# Substitutions in an antibody Fv against a YbaB/EbfC family protein

The target is a YbaB/EbfC DNA-binding family protein from Actinoallomurus.

Target (residues unprefixed): MGKASERQDSPVTGTAADGMVRVSFGADGLIKSVTIAPQAKRLAMGDIADAVLEALSAAQEELLRRVADGRREADQEAAQRLSRELEEINAEYLRQTAVYQQMGAEILKRMDG

Starting Fv (heavy chain H: and light chain L:, each numbered sequentially): VH: QVQLQESGPGLVKPSETLSLTCTVSGFYVGMYPLHWVRQAPGKGLEWLGVIASNGNTKYNTPFTSRLTISVDTSKNQFSLKLSSVTAADTAVYYCARQFHDYLGHWGQGTLVTVSS VL: EIVLTQSPDFQSVTPKEKVTITCRASQSIDSYLHWYQQKPDQSPKLLIKHAFFLSSGIPSRFSGSGSGTDFTLTINSLEAEDAATYYCQQYYDNRATFGQGTKLEIK

Predicted starting complex, target first:
Amino acid sequence: MGKASERQDSPVTGTAADGMVRVSFGADGLIKSVTIAPQAKRLAMGDIADAVLEALSAAQEELLRRVADGRREADQEAAQRLSRELEEINAEYLRQTAVYQQMGAEILKRMDG
Amino acid sequence: QVQLQESGPGLVKPSETLSLTCTVSGFYVGMYPLHWVRQAPGKGLEWLGVIASNGNTKYNTPFTSRLTISVDTSKNQFSLKLSSVTAADTAVYYCARQFHDYLGHWGQGTLVTVSS
Amino acid sequence: EIVLTQSPDFQSVTPKEKVTITCRASQSIDSYLHWYQQKPDQSPKLLIKHAFFLSSGIPSRFSGSGSGTDFTLTINSLEAEDAATYYCQQYYDNRATFGQGTKLEIK
């Protein structure tokens, strides 16, 4: 089971026993559900308990991964915003410099004249 | 304590079938996706395939016609069979247990040499 | 099929220096990228999971970064025991793909 089947905007879930056990987190960061498929009846109770723990651990790791991604994305947006602001400042500086150079040239031209 | 241990013949003749068994302890073999990975001498890691807890398999493309991965839940083991081997199949073979999307536990590996 | 390309293939490094190894994915895999260390004659050992998170027992001189297609493994202040081959790995497309490996040797 790869990660391509799980979207970033979906509920945080973890699975074990090839999907026979699933744990999900709610938006408040608390466990919302534990689902045990009927096929799990063939497992010993200890195995089912282990699967619940593993599914919970997988959900927790996915939650932590999403938190880390979200922070990186926010940092990138802030950096892009800052970079755009610096480009605008530099463009204004260059424009003002060009205006001063042109004013200087016009003043010198009139003084000759 | 999670452990995986590969076993099988260290020498296999060309054209024959390479057969290995991974014996696991500390967990039930039917609960985790289980992988075979190999490494030719001096080369990198090459993924062979996986068997999911429901028994479904997925094989790396070059091996789809020659590779069979199976599980024996009564012995807490899973196995690899690779048919029609050549010298190119000489490698250290590892079994590994998947958690989430990474391989957290590995066997120690067993060298299989294909030679006449 | 997702391809992972590591750089460099080989690096000879002086102890106590900073080492950087890169892994590039042929398509975005978000942060679902893992790093393994393999010392001579040993099994691979999980080093970093999900691009950033150190596996249990891994020294803090190891760190990881990246998301999308470009990932970096960094060793701050290299130790002699860090001489090993390093592999990146992903499973985003239900296939375990490893990079070709980066071998570090001590000068």

All structures and outcomes here are computed predictions, not laboratory measurements.

## Round 1: L:p.Phe53Ile

L:Phe53, in CDR-L2, lies against Leu64, Arg65 and Ala68 on a target helix. Isoleucine reduces predicted binding, so the starting design remains the current lead. The variant cannot be placed reliably, but a side chain branched at its β-carbon may fit this surface poorly.

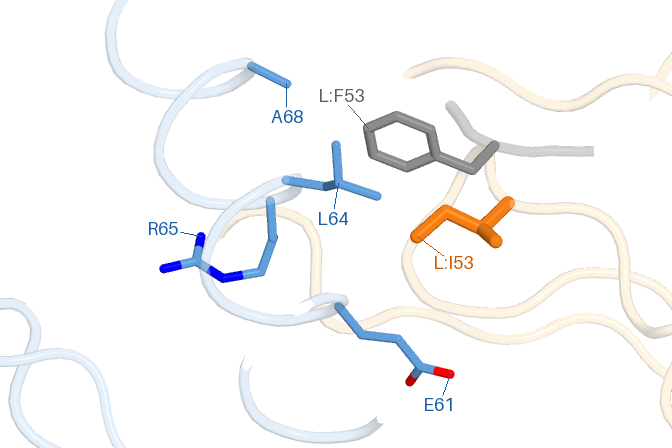
L:p.Phe53Ile beside Glu61, Leu64, Arg65 and Ala68, with the old side chain gray, the new one orange and target residues blue. Each close-up shows one of several predicted models, with close polar atoms joined by dashes; the text goes by what most predictions agree on, which may be fewer bonds.

## Round 2: H:p.Tyr28Glu

H:Tyr28, in CDR-H1, rests on Leu43 and Asp47. The glutamate variant is a far poorer predicted binder and is dropped. Its binding geometry is uncertain, but it probably sacrifices packing on Leu43 while bringing negative charge near Asp47.

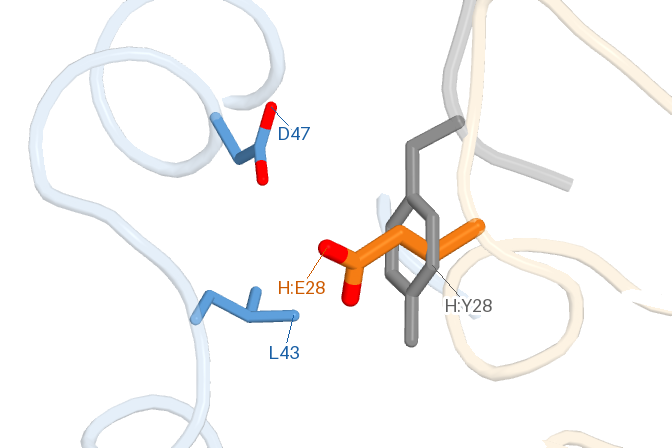
H:p.Tyr28Glu with target Leu43 and Asp47.

## Round 3: L:p.Phe53Tyr

This substitution adds a hydroxyl to the ring that covers Leu64, Arg65 and Ala68. It underperforms in silico, and phenylalanine stays. No dependable model of the complex emerges, though the hydroxyl may be awkward to accommodate on a largely nonpolar patch.

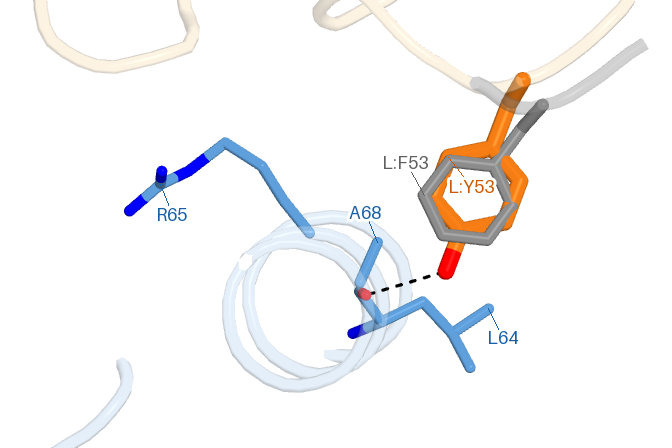
L:p.Phe53Tyr with target Leu64, Arg65 and Ala68.

## Round 4: L:p.Tyr92Val

L:Tyr92, in CDR-L3, packs against Lys3 and Ala4 and forms backbone-to-backbone hydrogen bonds with both. With valine, predicted binding is essentially unchanged, and the current lead stands. L:Val92 only grazes Gly2, Lys3 and Ala4, while H:Asp101 loses contact with Lys3 and L:Phe52 with Arg72. The ring at position 92 apparently contributes little.

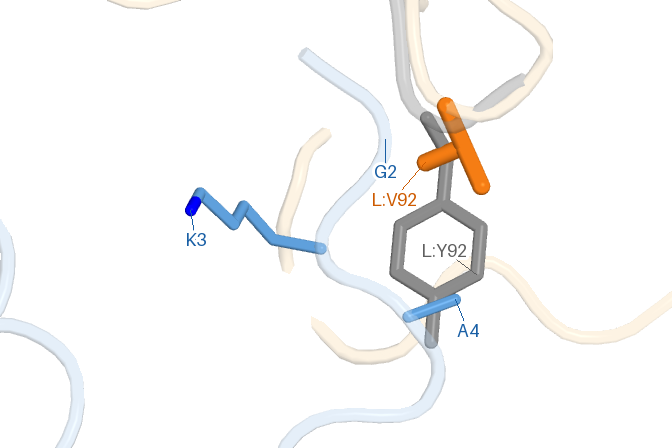
L:p.Tyr92Val with target Gly2, Lys3 and Ala4.

## Round 5: L:p.Tyr92Phe

Here the tyrosine beside Lys3 and Ala4 loses only its hydroxyl. The change is predicted to be tolerated, but is not adopted. L:Phe92 preserves the packing and both backbone bonds, although L:Phe52 again leaves Arg72. The hydroxyl seems dispensable.

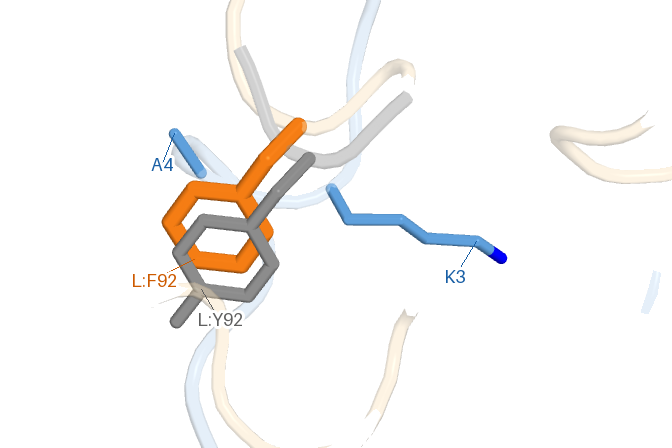
L:p.Tyr92Phe with target Lys3 and Ala4.

## Round 6: L:p.Ser31Lys

L:Ser31, in CDR-L1, sits against Arg65 and hydrogen-bonds to it and to Asp69. The lysine variant scores far below the current lead and is discarded. Its contacts cannot be assigned with confidence. A long, positive side chain probably disrupts serine's close polar fit and repels Arg65.

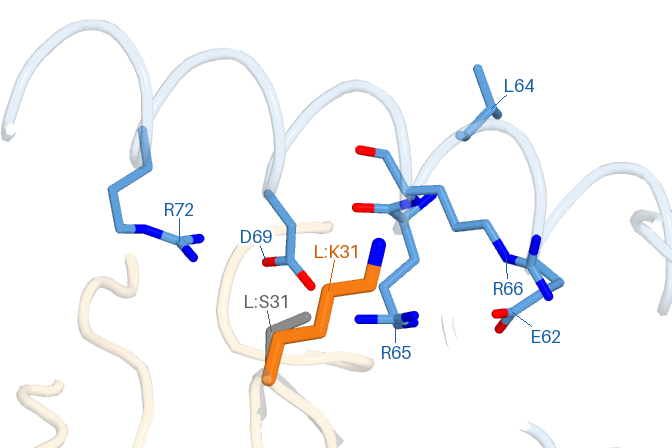
L:p.Ser31Lys laid onto the earlier design's pose, with target residues including Arg65, Asp69 and Arg72.

## Round 7: H:p.Phe99Tyr

H:Phe99, in CDR-H3, lies along the helical residues Glu54, Ser57 and Ala58. Tyrosine improves predicted binding, and this variant becomes the current lead. H:Tyr99 still packs against Glu54 and now hydrogen-bonds to Ser57, while neighbouring H:His100 gains packing and a hydrogen bond there too. With this neighbour, the added polar contacts may explain the gain.

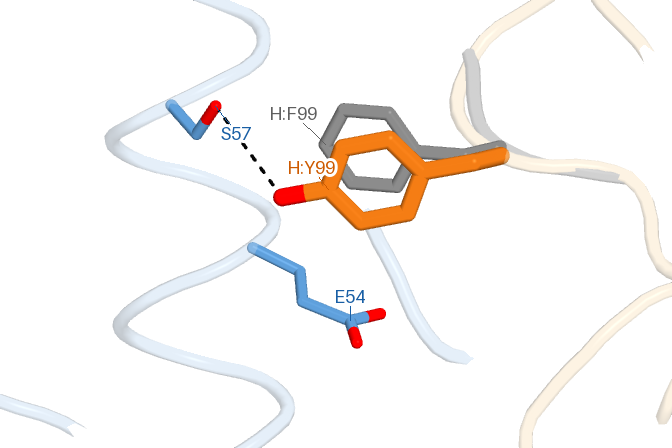
H:p.Phe99Tyr with target Glu54 and Ser57, the old binder laid onto the new pose.

## Round 8: L:p.Tyr32Leu

L:Tyr32, in CDR-L1, touches Lys3, Glu6 and Arg65 and hydrogen-bonds to Glu62 and Arg65. Leucine is predicted to be severely damaging and is not kept. The modelled complex is unreliable, but leucine lacks the ring and hydroxyl that appear to bridge the target's N-terminal segment and its helix.

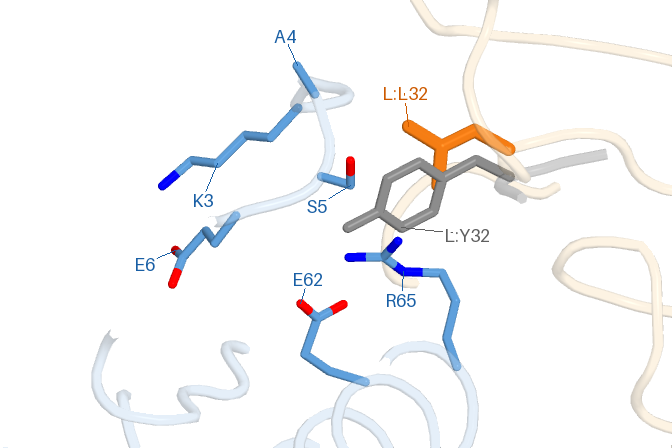
L:p.Tyr32Leu with target residues including Lys3, Glu6, Glu62 and Arg65.

## Round 9: L:p.Tyr92Thr

A small polar residue replaces the ring that meets Lys3 and Ala4. The variant scores about level with the current lead, which is retained. L:Thr92 makes no consistent target contact, H:Asp101 and L:Tyr32 part from Lys3, and H:Ser53 parts from Ala17. As with valine, the result suggests that packing by position 92 is optional.

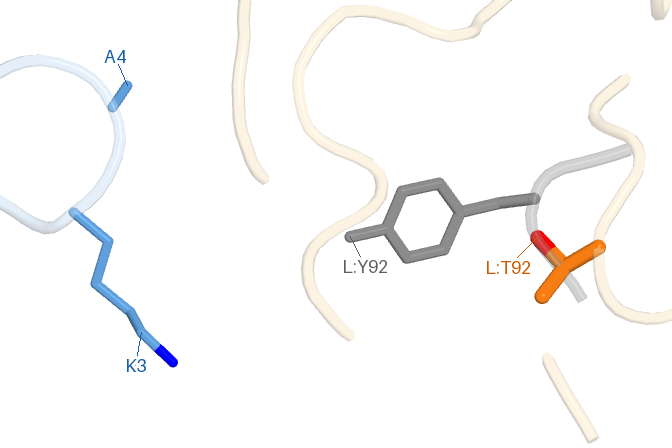
L:p.Tyr92Thr with target Lys3 and Ala4.

## Round 10: H:p.Ala52His

H:Ala52, in CDR-H2, scarcely reaches Asp18 in a target loop. The histidine variant is a better predicted binder and takes over as the current lead. H:His52 packs against Asp18 and hydrogen-bonds to it, and H:Met31 gains a backbone-to-backbone bond with the same residue. This grip on the loop plausibly outweighs the packing lost between H:Tyr28 and Asp47, H:Met31 and Ala51, and H:Ser53 and Ala17.

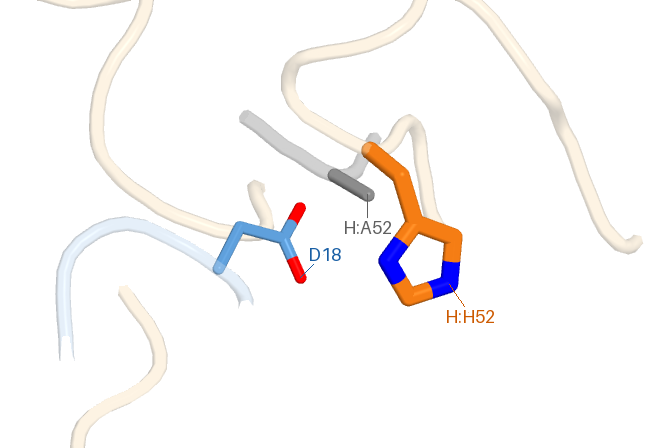
H:p.Ala52His with target Asp18.

## Round 11: H:p.Asp101Gln

H:Asp101, in CDR-H3, lies against Lys3. Predicted binding is reduced with glutamine, so aspartate stays. H:Gln101 has no stable target contact, and L:Tyr32 loses Lys3, L:Phe53 loses Ala68 and L:Ser67 loses its bond to Asp69, although L:His50 gains one to Glu61. Negative charge near Lys3 may help, even without a modelled salt bridge.

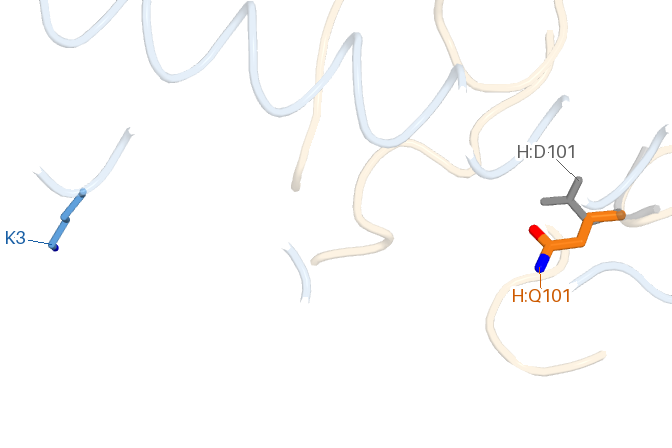
H:p.Asp101Gln with target Lys3.

## Round 12: H:p.His100Asn

In the current lead, H:His100 touches Ala58 and Glu61 and hydrogen-bonds to the latter. Asparagine outperforms it in silico and is carried forward. H:Asn100 bonds to both Lys3 and Glu61, probably because its amide can accept and donate hydrogen bonds at once. Nearby, H:Tyr99 gains packing on Ala58 and a bond to its backbone, and H:Tyr102 gains packing on Glu61. L:Asn94 gives up its bond to the Gly2 backbone.

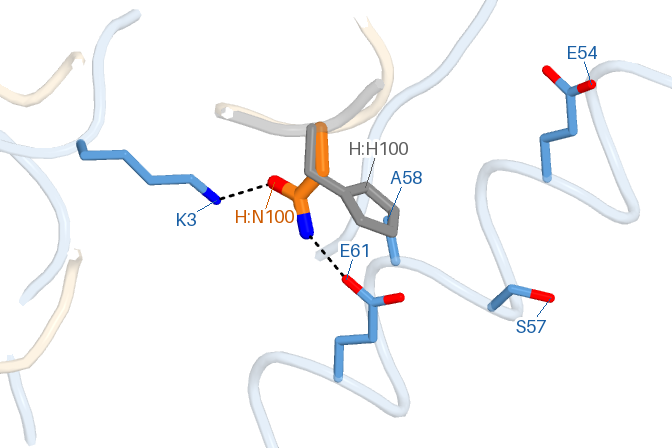
H:p.His100Asn with target Lys3, Glu54, Ser57, Ala58 and Glu61.

## Round 13: H:p.Met31Leu

H:Met31, in CDR-H1, contacts Leu43 and Asp47 and shares a backbone hydrogen bond with Asp18. The leucine variant scores below the current lead and is set aside. H:Leu31 keeps these contacts and adds Ala17, so the local picture does not explain the result. Distant losses may contribute: H:Tyr99 no longer packs against Ala58, nor L:Tyr32 against Glu6, and L:Ser67 loses its bond to Asp69.

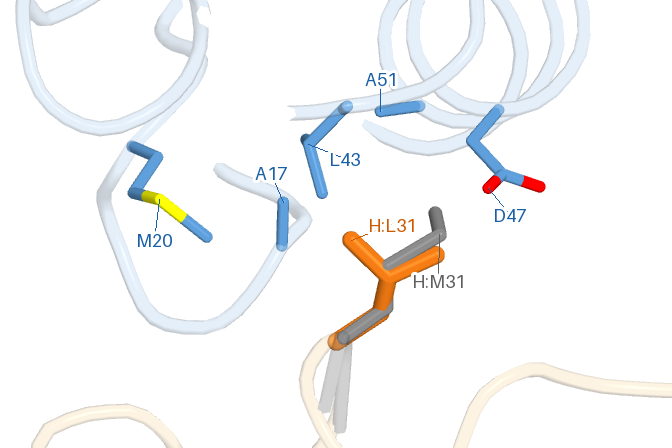
H:p.Met31Leu with target Ala17, Met20, Leu43, Asp47 and Ala51.

## Round 14: L:p.Phe53Leu

L:Phe53 still covers Leu64, Arg65 and Ala68. Leucine leaves predicted binding about the same, and the current lead is kept. L:Leu53 touches only Leu64, while H:Tyr99 loses its packing on Ala58 and L:Tyr92 its backbone bond to Ala4. A nonpolar side chain without β-branching may suffice here, although isoleucine and tyrosine were tested in an earlier background.

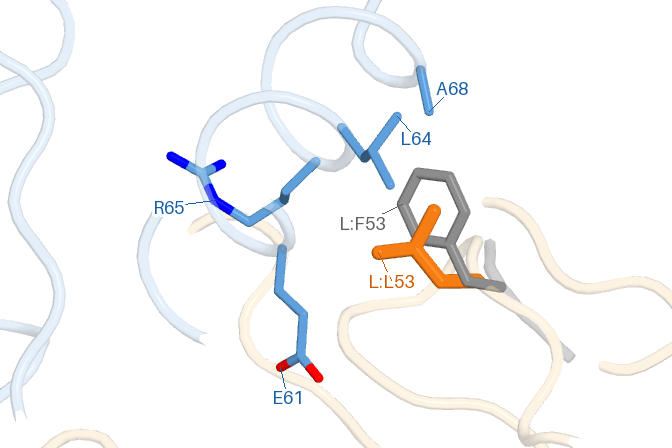
L:p.Phe53Leu with target Glu61, Leu64, Arg65 and Ala68.

## Round 15: H:p.Tyr99Phe

H:Tyr99 now packs against Glu54 and Ala58 and hydrogen-bonds to their backbones. Restoring phenylalanine is predicted to be tolerated, with no clear gain, so tyrosine stays. H:Phe99 lies along Glu54, Ser57 and Ala58 without those bonds. The hydroxyl's advantage in round 7 seems to depend on context, since H:His52 and H:Asn100 have arrived in the meantime.

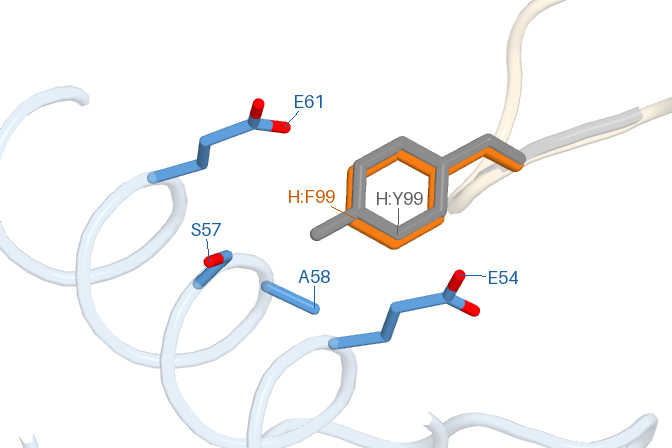
H:p.Tyr99Phe with target Glu54, Ser57, Ala58 and Glu61.

## Round 16: H:p.Ser53Asp

H:Ser53, in CDR-H2, sits against Asp18 and hydrogen-bonds to it through both backbone and side chain. Aspartate greatly reduces predicted binding and is rejected. No trustworthy pose is obtained, but losing the hydroxyl and placing two carboxylates together is a likely cause.

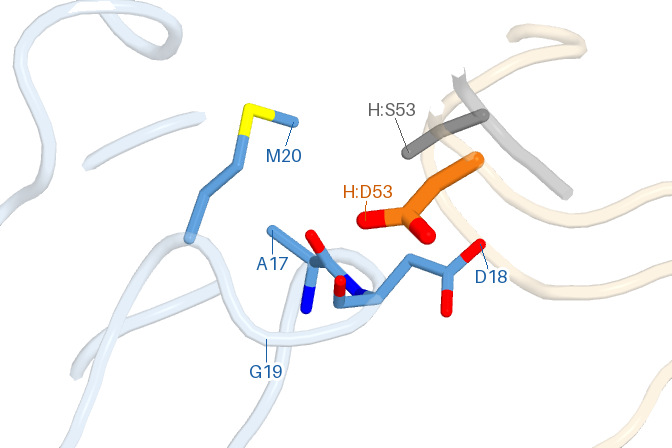
H:p.Ser53Asp laid onto the earlier design's pose, with target Ala17, Asp18, Gly19 and Met20.

## The final design

The best design is the lead from round 12, carrying H:p.Ala52His/p.Phe99Tyr/p.His100Asn and an unchanged light chain. It is a far better predicted binder than the start, and its interface is modelled with confidence.

Final Fv: VH: QVQLQESGPGLVKPSETLSLTCTVSGFYVGMYPLHWVRQAPGKGLEWLGVIHSNGNTKYNTPFTSRLTISVDTSKNQFSLKLSSVTAADTAVYYCARQYNDYLGHWGQGTLVTVSS VL: EIVLTQSPDFQSVTPKEKVTITCRASQSIDSYLHWYQQKPDQSPKLLIKHAFFLSSGIPSRFSGSGSGTDFTLTINSLEAEDAATYYCQQYYDNRATFGQGTKLEIK

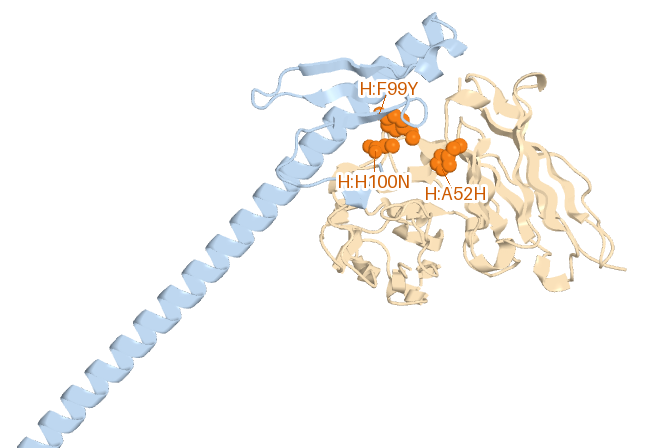
The final complex, with the target pale blue, the binder pale orange and side chains that differ from the start as orange spheres.

## What this target wants from a binder

At the Asp18 loop, the predictions favor hydrogen-bonding partners, namely H:His52 and H:Ser53. Along the helix from Glu54 to Glu61, they favor a ring at H:99, where tyrosine and phenylalanine serve equally in the final background, and a short amide, H:Asn100, linking Glu61 to Lys3. Aspartate is preferred to glutamine at H:101, beside Lys3. H:Tyr32 bonds to Glu54, and H:Tyr102 and L:Lys49 engage Glu61, but these positions are untested.

Around Arg65, the predictions favor small, polar L:Ser31 and aromatic, hydrogen-bonding L:Tyr32, with phenylalanine or leucine at L:53 against Leu64. Near Leu43, they favor keeping H:Tyr28 and H:Met31. Position L:92 accepts all three replacements tried.

The largest predicted penalties come from removing the L:Tyr32 ring and hydroxyl or from placing a charge near a like charge on the target, as with H:Glu28, H:Asp53 and L:Lys31. The predictions also count against isoleucine or tyrosine at L:53 and leucine at H:31.